Side-chain preferences of a nanobody against protein-L-isoaspartate O-methyltransferase

A phenylalanine on a target helix lies at the centre of this site, with an arginine and a glutamate nearby that offer hydrogen bonds to the binder's backbone. The target is protein-L-isoaspartate O-methyltransferase from Hyphomicrobiales, and the binder is a 123-residue nanobody. All structures and binding outcomes here are computed predictions, not measurements.

Target sequence: MTPDPDRERLAEFLVRLRGEPHLAPAVFNAVESVPRRLFLPAGIDDPYEDRTAPIACGETMPGALAAVRIVAALEPEPEQRILEIGTGSGYVTALLARIVGHVTTFERYRRLLKAAAQRFRDLGISNVTPIFEDGRDGFASGSPYHRIVIHTAFPAPPKQFLEQLGVHASLICAIGPGDGEQMLVRLRKVGSRFEREDLGPVRYQPIAFGKADVL

Starting nanobody: EVQLLESGGGEVQPGGSLRLSCAASGFTISDWITSWYRQAPGKQREWVSVIFFGGITVYAESVKGRFTISRDNAKNTLYLQMSSLRAEDTAVYYCAKWPFGSQKKSGSLFGYWGQGTLVTVKP

Here is the predicted structure of the unmutated complex.
């Protein structure tokens, strides 16, 4: 019997990722080097079960496979600069940080951002800039970005973020009604237009304005 | 050009040990996920073991506890240490890049198989 069942669960998860389309070797390395347990609340039995997990502030984080699919769909590469809206627990942030040059990440809940930042320090992740703001207008002073990932829903493609994409860049967000099921999409910049690819249904919260510093 | 050259096979008595080697050229072995496969007479090729970038290893249930995958980056070589060998371990053993959902340019497995190395465990 192994002394670390999370190590065995991680190994099994890596094998399961074999069947995922579009996974680059760098994503496997990121998953191996970022223990998901650190990003989950107490009492989770299998950190790599593909189930949405509750986190602080009434928020949730994606299941393990869902998180990896988002990372893979961003097509992250070394030296890229990424903007992330909705740090949450920081798991997706940490996976990206293991692959790319820099991640700027916004979180409107101070408690969530503080916890995520501590996890980044504990893992020796130094290429993440956490910002305590709602992130609704992106971050123009850091633009352009190679990738933007937004963990909230919009009724239509968010022009304010699309304007901050560089050449050959892409954005992932959820598009659909704020109180229902949305489509997670990738919008890839091709010349002066964007090509849309649907990545699957999600139920994200709509983008919220302002800091959530109550409590 | 990617090439994989297996060696170290041979005849062994039940309970015996062998160490297989796979010399890689045309790529750096530590930049990829690499694995061992085997093909017994009359059967399909089956996966045996894989080693991931950070050194996590996974084994088929039939060999767990008896086989150990490892690599030597300086020699660009993958190894399979086999112990407690059984008749059912008789097969031609191959190393390969471990296939996963993939780069369009390379197809599913990159198509890189060596000739393999025969392991025969006497009954």
């Amino acid at each position: 019997m192994t002394p670390d069942p999370d190590r065995e669960r991680l190994a099994e998860f890596l094998v399961r990722l074999r069947g995922e389309p579009h996974l680059a070797p760098a994503v496997f390395n990121a998953v191996e080097s970022v223990p998901r347990r650190l990003f989950l609340p107490a009492g989770i039995d299998d950190p790599y079960e593909d189930r949405t997990a509750p986190i602080a502030c009434g928020e949730t984080m994606p299941g393990a496979l869902a998180a990896v699919r988002i990372v893979a769909a961003l097509e992250p590469e070394p030296e890229q600069r990424i903007l992330e809206i909705g740090t949450g627990s920081g798991y997706v942030t940490a996976l990206l940080a293991r692959i790319v040059g820099h991640v700027t990440t916004f979180e409107r809940y101070r408690r969530l951002l503080k916890a995520a930042a501590q996890r980044f320090r504990d893992l020796g992740i130094s290429n993440v800039t956490p910002i305590f703001e709602d992130g609704r207008d992106g971050f123009a002073s850091g633009s352009p970005y190679h990738r933007i990932v937004i963990h909230t829903a919009f009724p239509a493609p968010p022009k304010q973020f699309l304007e901050q994409l560089g050449v050959h860049a892409s954005l992932i967000c959820a598009i659909g009604p704020g109180d229902g099921e949305q489509m997670l999409v990738r919008l890839r910049k091709v010349g002066s237009r964007f090509e849309r690819e649907d990545l699957g249904p999600v139920r994200y919260q709509p983008i919220a304005f302002g800091k959530a510093d109550v409590l | 050009e990617v090439q994989l050259l297996e060696s170290g096979g041979g005849e062994v008595q039940p309970g015996g040990s062998l160490r297989l080697s796979c010399a890689a050229s045309g790529f750096t072995i530590s930049d990829w996920i690499t694995s061992w496969y085997r093909q017994a007479p009359g059967k399909q090729r089956e996966w045996v073991s894989v080693i991931f970038f950070g050194g996590i290893t996974v084994y088929a249930e039939s060999v767990k506890g008896r086989f150990t995958i490892s690599r030597d980056n300086a020699k660009n070589t993958l190894y399979l240490q086999m112990s407690s060998l059984r008749a059912e371990d008789t097969a031609v053993y191959y190393c390969a890049k471990w296939p996963f959902g993939s780069q369009k340019k390379s197809g599913s497995l990159f198509g890189y198989w060596g000739q393999g190395t025969l392991v025969t465990v006497k009954p």

Numbering runs sequentially along each chain and follows no antibody scheme. In the starting model, binder residues Ile33, Phe52, Phe53, Trp98 and Phe100 gather around target Phe28. The CDR2 backbone hydrogen-bonds to target Glu32, and the CDR3 backbone to target Arg18. Each step makes one mutation in the template, the best design so far, and is judged against it.

Step 1, F53N in CDR2, scores far below the template. Binder Phe53 lies against target Pro25, Phe28 and Asn29 while its backbone bonds to Glu32. The variant cannot be placed reliably, so its contacts are unknown. A small polar amide probably cannot replace the broad nonpolar surface of the ring.

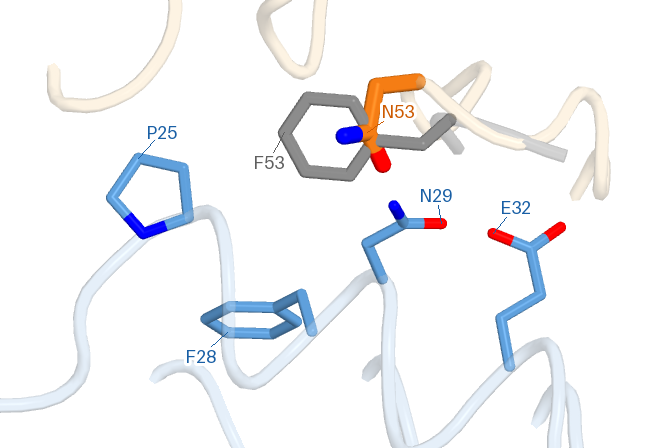
F53N laid onto the earlier pose near target Pro25, Phe28, Asn29 and Glu32, with the old side chain gray, the new one orange and target residues blue. Dashes in these pictures mark polar contacts in a single prediction; the description keeps to bonds found in a majority of the models.

With P99Y in step 2, the modelled interface deteriorates. Pro99 of CDR3 makes a backbone hydrogen bond to target Arg18, and no dependable pose emerges with tyrosine. Proline restricts backbone rotation, so its replacement may loosen the loop shape that meets the arginine.

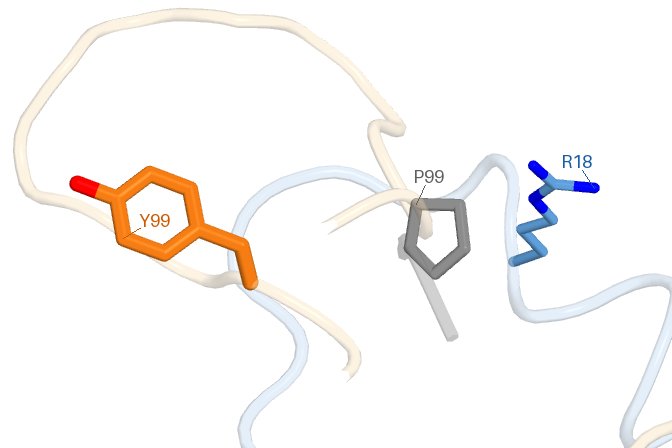
P99Y overlaid on the earlier pose, beside target Arg18.

F52Y, in step 3, is predicted to weaken binding greatly. In CDR2, Phe52 rests on a hydrophobic patch formed by target Leu14, Val15 and Phe28. Tyrosine adds only a hydroxyl, yet the variant's placement becomes uncertain. The patch may lack either room or a hydrogen-bond partner for that group.

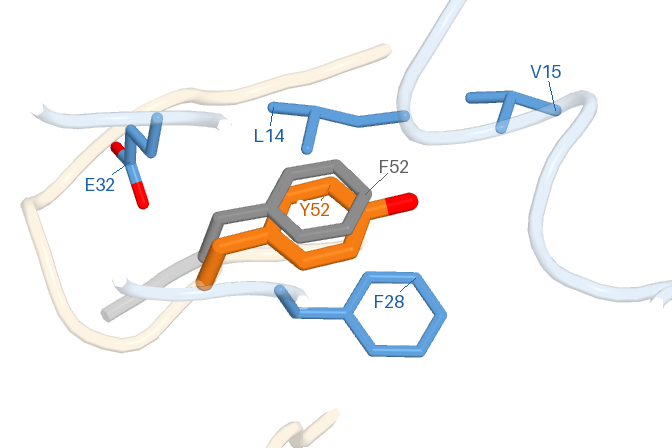
F52Y on the earlier pose, with target Leu14, Val15, Phe28 and Glu32.

The calculation disfavors W98F in step 4. Trp98 of CDR3 spans target Val15, Arg18 and Phe28, whereas the contacts of the phenylalanine cannot be assigned with confidence. Aromatic character alone appears insufficient, perhaps because the smaller ring cannot reach across the same surface.

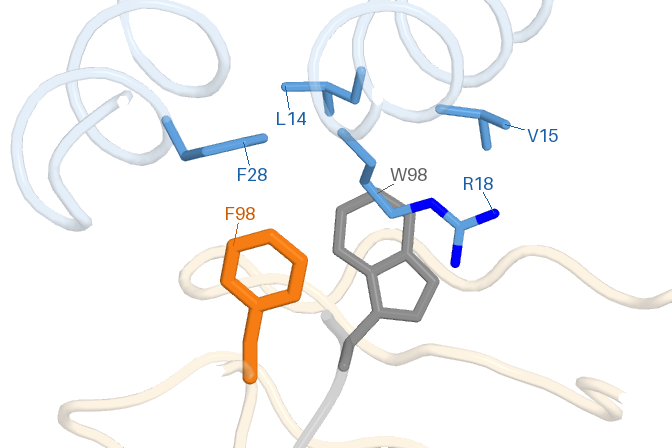
W98F among target Leu14, Val15, Arg18 and Phe28.

Step 5 introduces K104A, and the modelled interface improves. Lys104 in CDR3 has no consistent contact with the target, but alanine settles against target Arg18. The mutation plausibly removes a positive charge from the arginine's neighborhood while letting a small methyl group approach it. K104A is carried forward in the template.

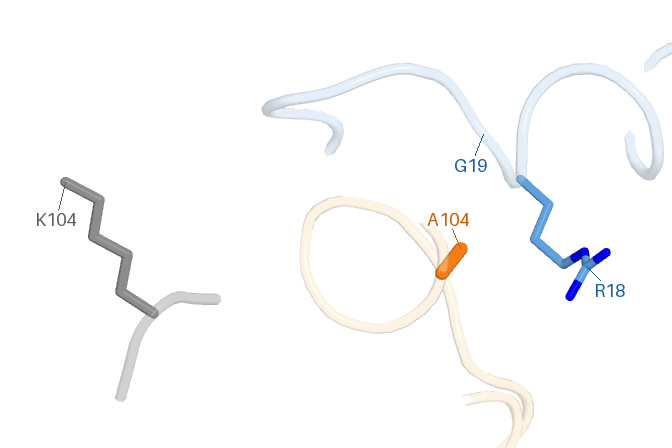
K104A near target Arg18 and Gly19, with the old binder laid onto the new pose.

In step 6, G101K is computed to be highly unfavorable. Gly101 of CDR3 shares a main-chain hydrogen bond with the backbone of target Arg18, and the lysine variant has no trustworthy pose. Such a close approach may leave no space for a long side chain, and a positive charge near the arginine could add to the cost.

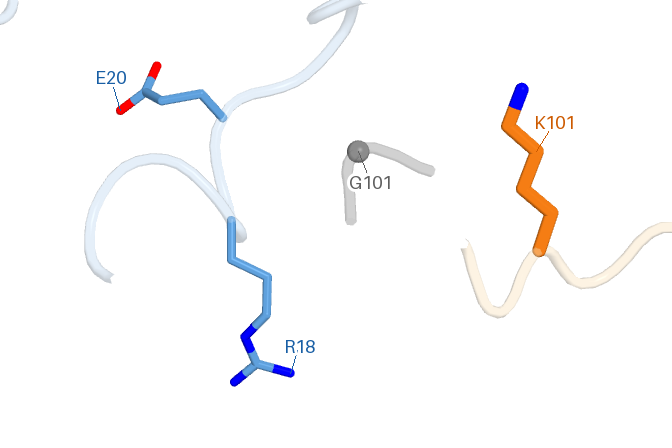
G101K superimposed on the earlier pose, with target Arg18 and Glu20.

The modelled interface deteriorates sharply with I56W in step 7. Ile56 of CDR2 fits against target Leu10, Ala11, Leu14 and Glu32, and its backbone bonds to that glutamate. Where tryptophan would sit is unresolved, but its rigid indole is probably too large for this space between helices.

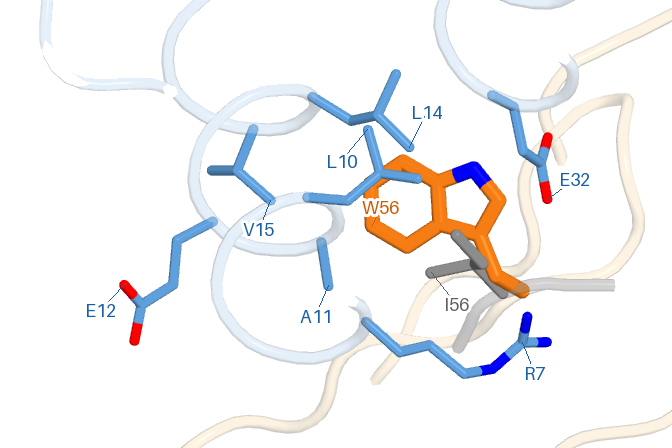
I56W on the earlier pose, amid target residues including Leu10, Ala11, Leu14 and Glu32.

Step 8, F53Q, is strongly disfavored by the calculation. The binder gives up the ring that covers target Pro25, Phe28 and Asn29, and no reliable arrangement takes its place. Glutamine is longer than asparagine and also fares badly, which suggests that extra reach does not make up for lost aromatic packing.

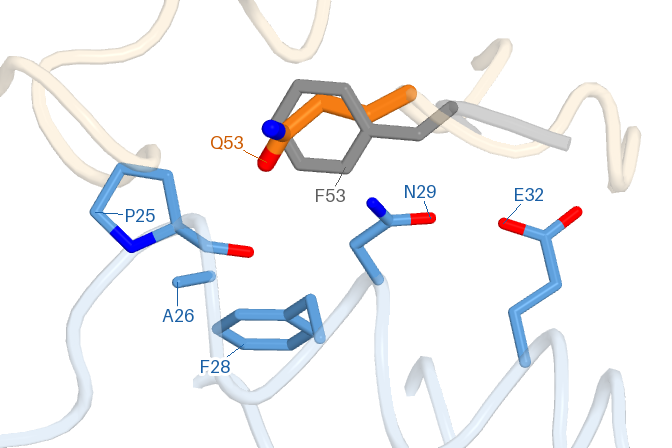
F53Q laid onto the earlier pose, facing target Pro25, Ala26, Phe28, Asn29 and Glu32.

I33F, the mutation in step 9, scores far below the template. Ile33 of CDR1 touches target Phe28, and the model cannot settle on a pose for the variant. Although two phenyl rings can pack well together, other binder aromatics already surround this target residue, and another may crowd them.

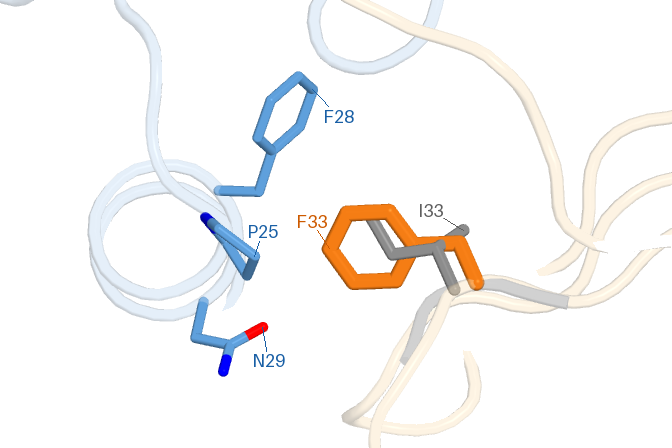
I33F beside target Pro25, Phe28 and Asn29.

In step 10, I56S is predicted to weaken binding substantially. Isoleucine supplies nonpolar contact with target Leu10, Ala11 and Leu14, while the contacts of serine remain undetermined. Serine is likely too small and polar for this surface. Together with I56W, the result points to a need for a medium-sized hydrophobic side chain.

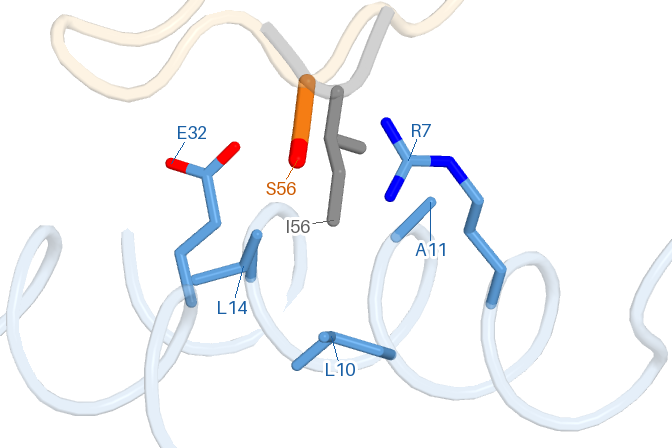
I56S overlaid on the earlier pose, with target Arg7, Leu10, Ala11, Leu14 and Glu32.

Step 11, G54L, is computed to be favorable. Gly54 of CDR2 contributes only a backbone hydrogen bond to target Glu32. Leucine keeps that bond and lays its side chain against target Glu32 and Ser33, so the gain probably comes from covering more of the helix. G54L joins K104A in the template.

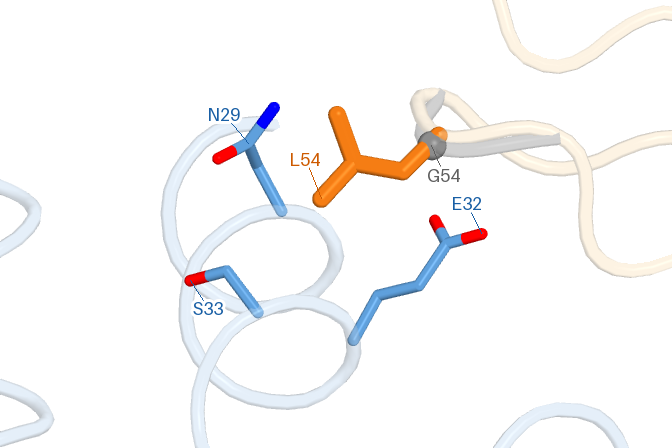
G54L next to target Asn29, Glu32 and Ser33.

With F53W in step 12, the modelled interface deteriorates severely. The fit of binder Phe53 against target Pro25, Phe28 and Asn29 gives way to an uncertain pose. A larger aromatic thus joins both amides as a poor substitute, implying that the size and shape of the phenyl ring matter along with its hydrophobicity.

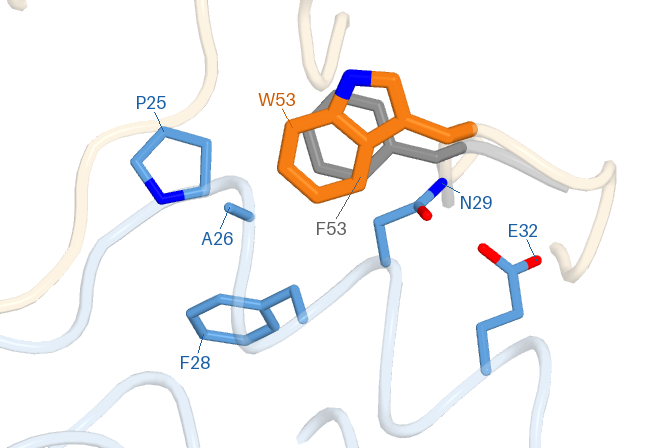
F53W with target Pro25, Ala26, Phe28, Asn29 and Glu32.

V58A scores above the template in step 13. Val58 of CDR2 touches target Ala11 and Val15, whereas alanine retains only Ala11. Meanwhile, binder Ile56 gains a contact with target Arg7. The shorter side chain may allow CDR2 to seat better along this helix, outweighing the lost contact. V58A is carried forward with G54L and K104A.

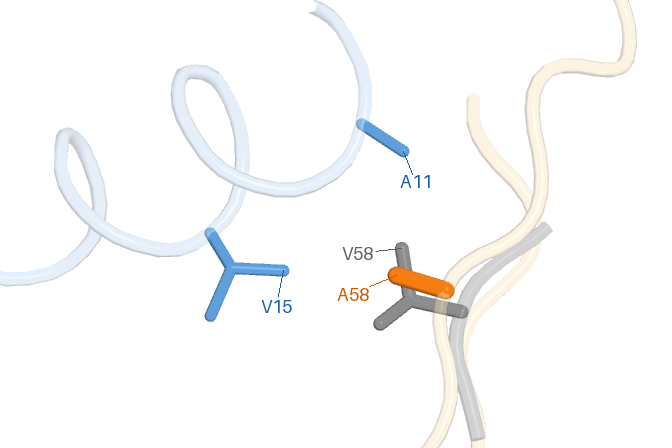
V58A opposite target Ala11 and Val15.

Step 14, G55A, leaves predicted binding essentially unchanged. Alanine preserves the backbone hydrogen bond from this CDR2 position to target Glu32 and adds no packing. Elsewhere, a salt bridge between binder framework Lys64 and target Glu8 disappears without evident net cost. The methyl group seems tolerated, and the template keeps glycine.

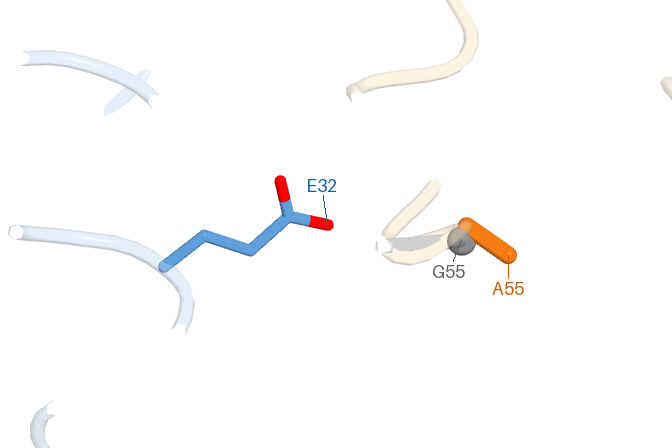
G55A beside target Glu32.

I56L, in step 15, scores about level with the template. Leucine maintains the contacts with target Arg7, Leu10, Ala11 and Glu32, including the backbone bond, but no longer reaches Leu14. Binder Phe52 also loses touch with target Phe28. The contacts do not explain why these losses cost so little, although the result fits a preference for medium aliphatic side chains. Ile56 stays.

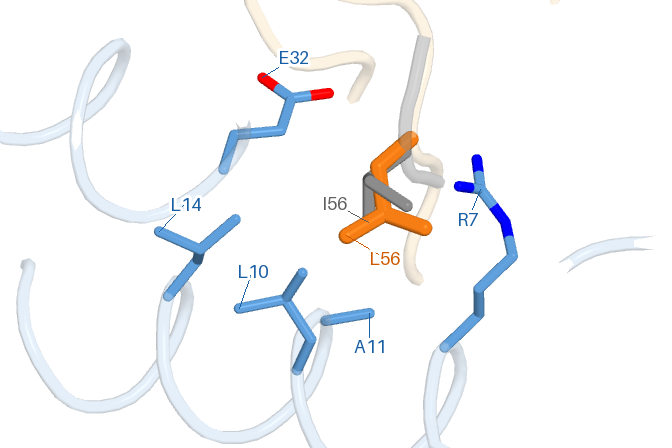
I56L among target Arg7, Leu10, Ala11, Leu14 and Glu32.

The best design overall combines G54L, V58A and K104A. It scores far above the starting nanobody, and its interface is predicted with confidence.

Final sequence: EVQLLESGGGEVQPGGSLRLSCAASGFTISDWITSWYRQAPGKQREWVSVIFFLGITAYAESVKGRFTISRDNAKNTLYLQMSSLRAEDTAVYYCAKWPFGSQAKSGSLFGYWGQGTLVTVKP

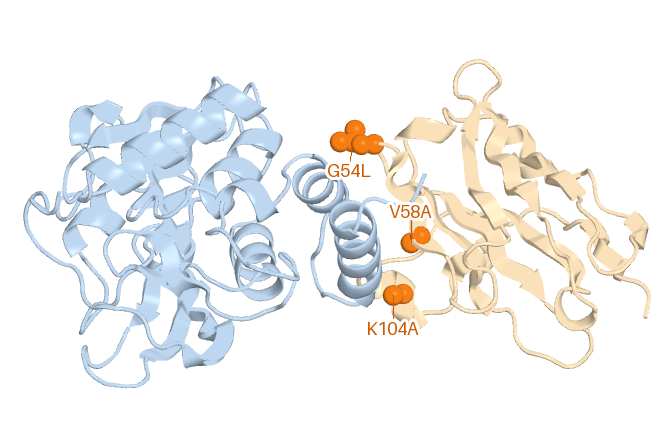
The whole final complex, with the target pale blue, the binder pale orange and the side chains changed by G54L, V58A and K104A as orange spheres.

The predictions favor a binder that encloses target Phe28 and the adjacent Leu14 and Val15 with closely fitted hydrophobic side chains. On the binder, this means isoleucine at 33, phenylalanine at 52 and 53, and tryptophan at 98, with isoleucine or leucine at 56 against target Leu10 and Ala11. In the final model, binder Phe100 also covers target Arg18, Pro25 and Phe28, framework Trp47 touches target Val15, and framework Lys64 forms salt bridges with target Glu8 and Glu12. No mutation tests those three binder positions directly.

Around this core, the favored design presents backbone to the target's charged residues, with binder positions 54 to 56 bonding to Glu32 and binder Gly101 to Arg18. The calculation prefers leucine to glycine at 54, accepts glycine or alanine at 55, favors alanine at 58 and 104, and keeps proline over tyrosine at 99. It disfavors polar substitutions at 52, 53 and 56, bulkier aromatic side chains at 33, 53 and 56, a smaller ring at 98, and lysine at 101 or 104, near target Arg18.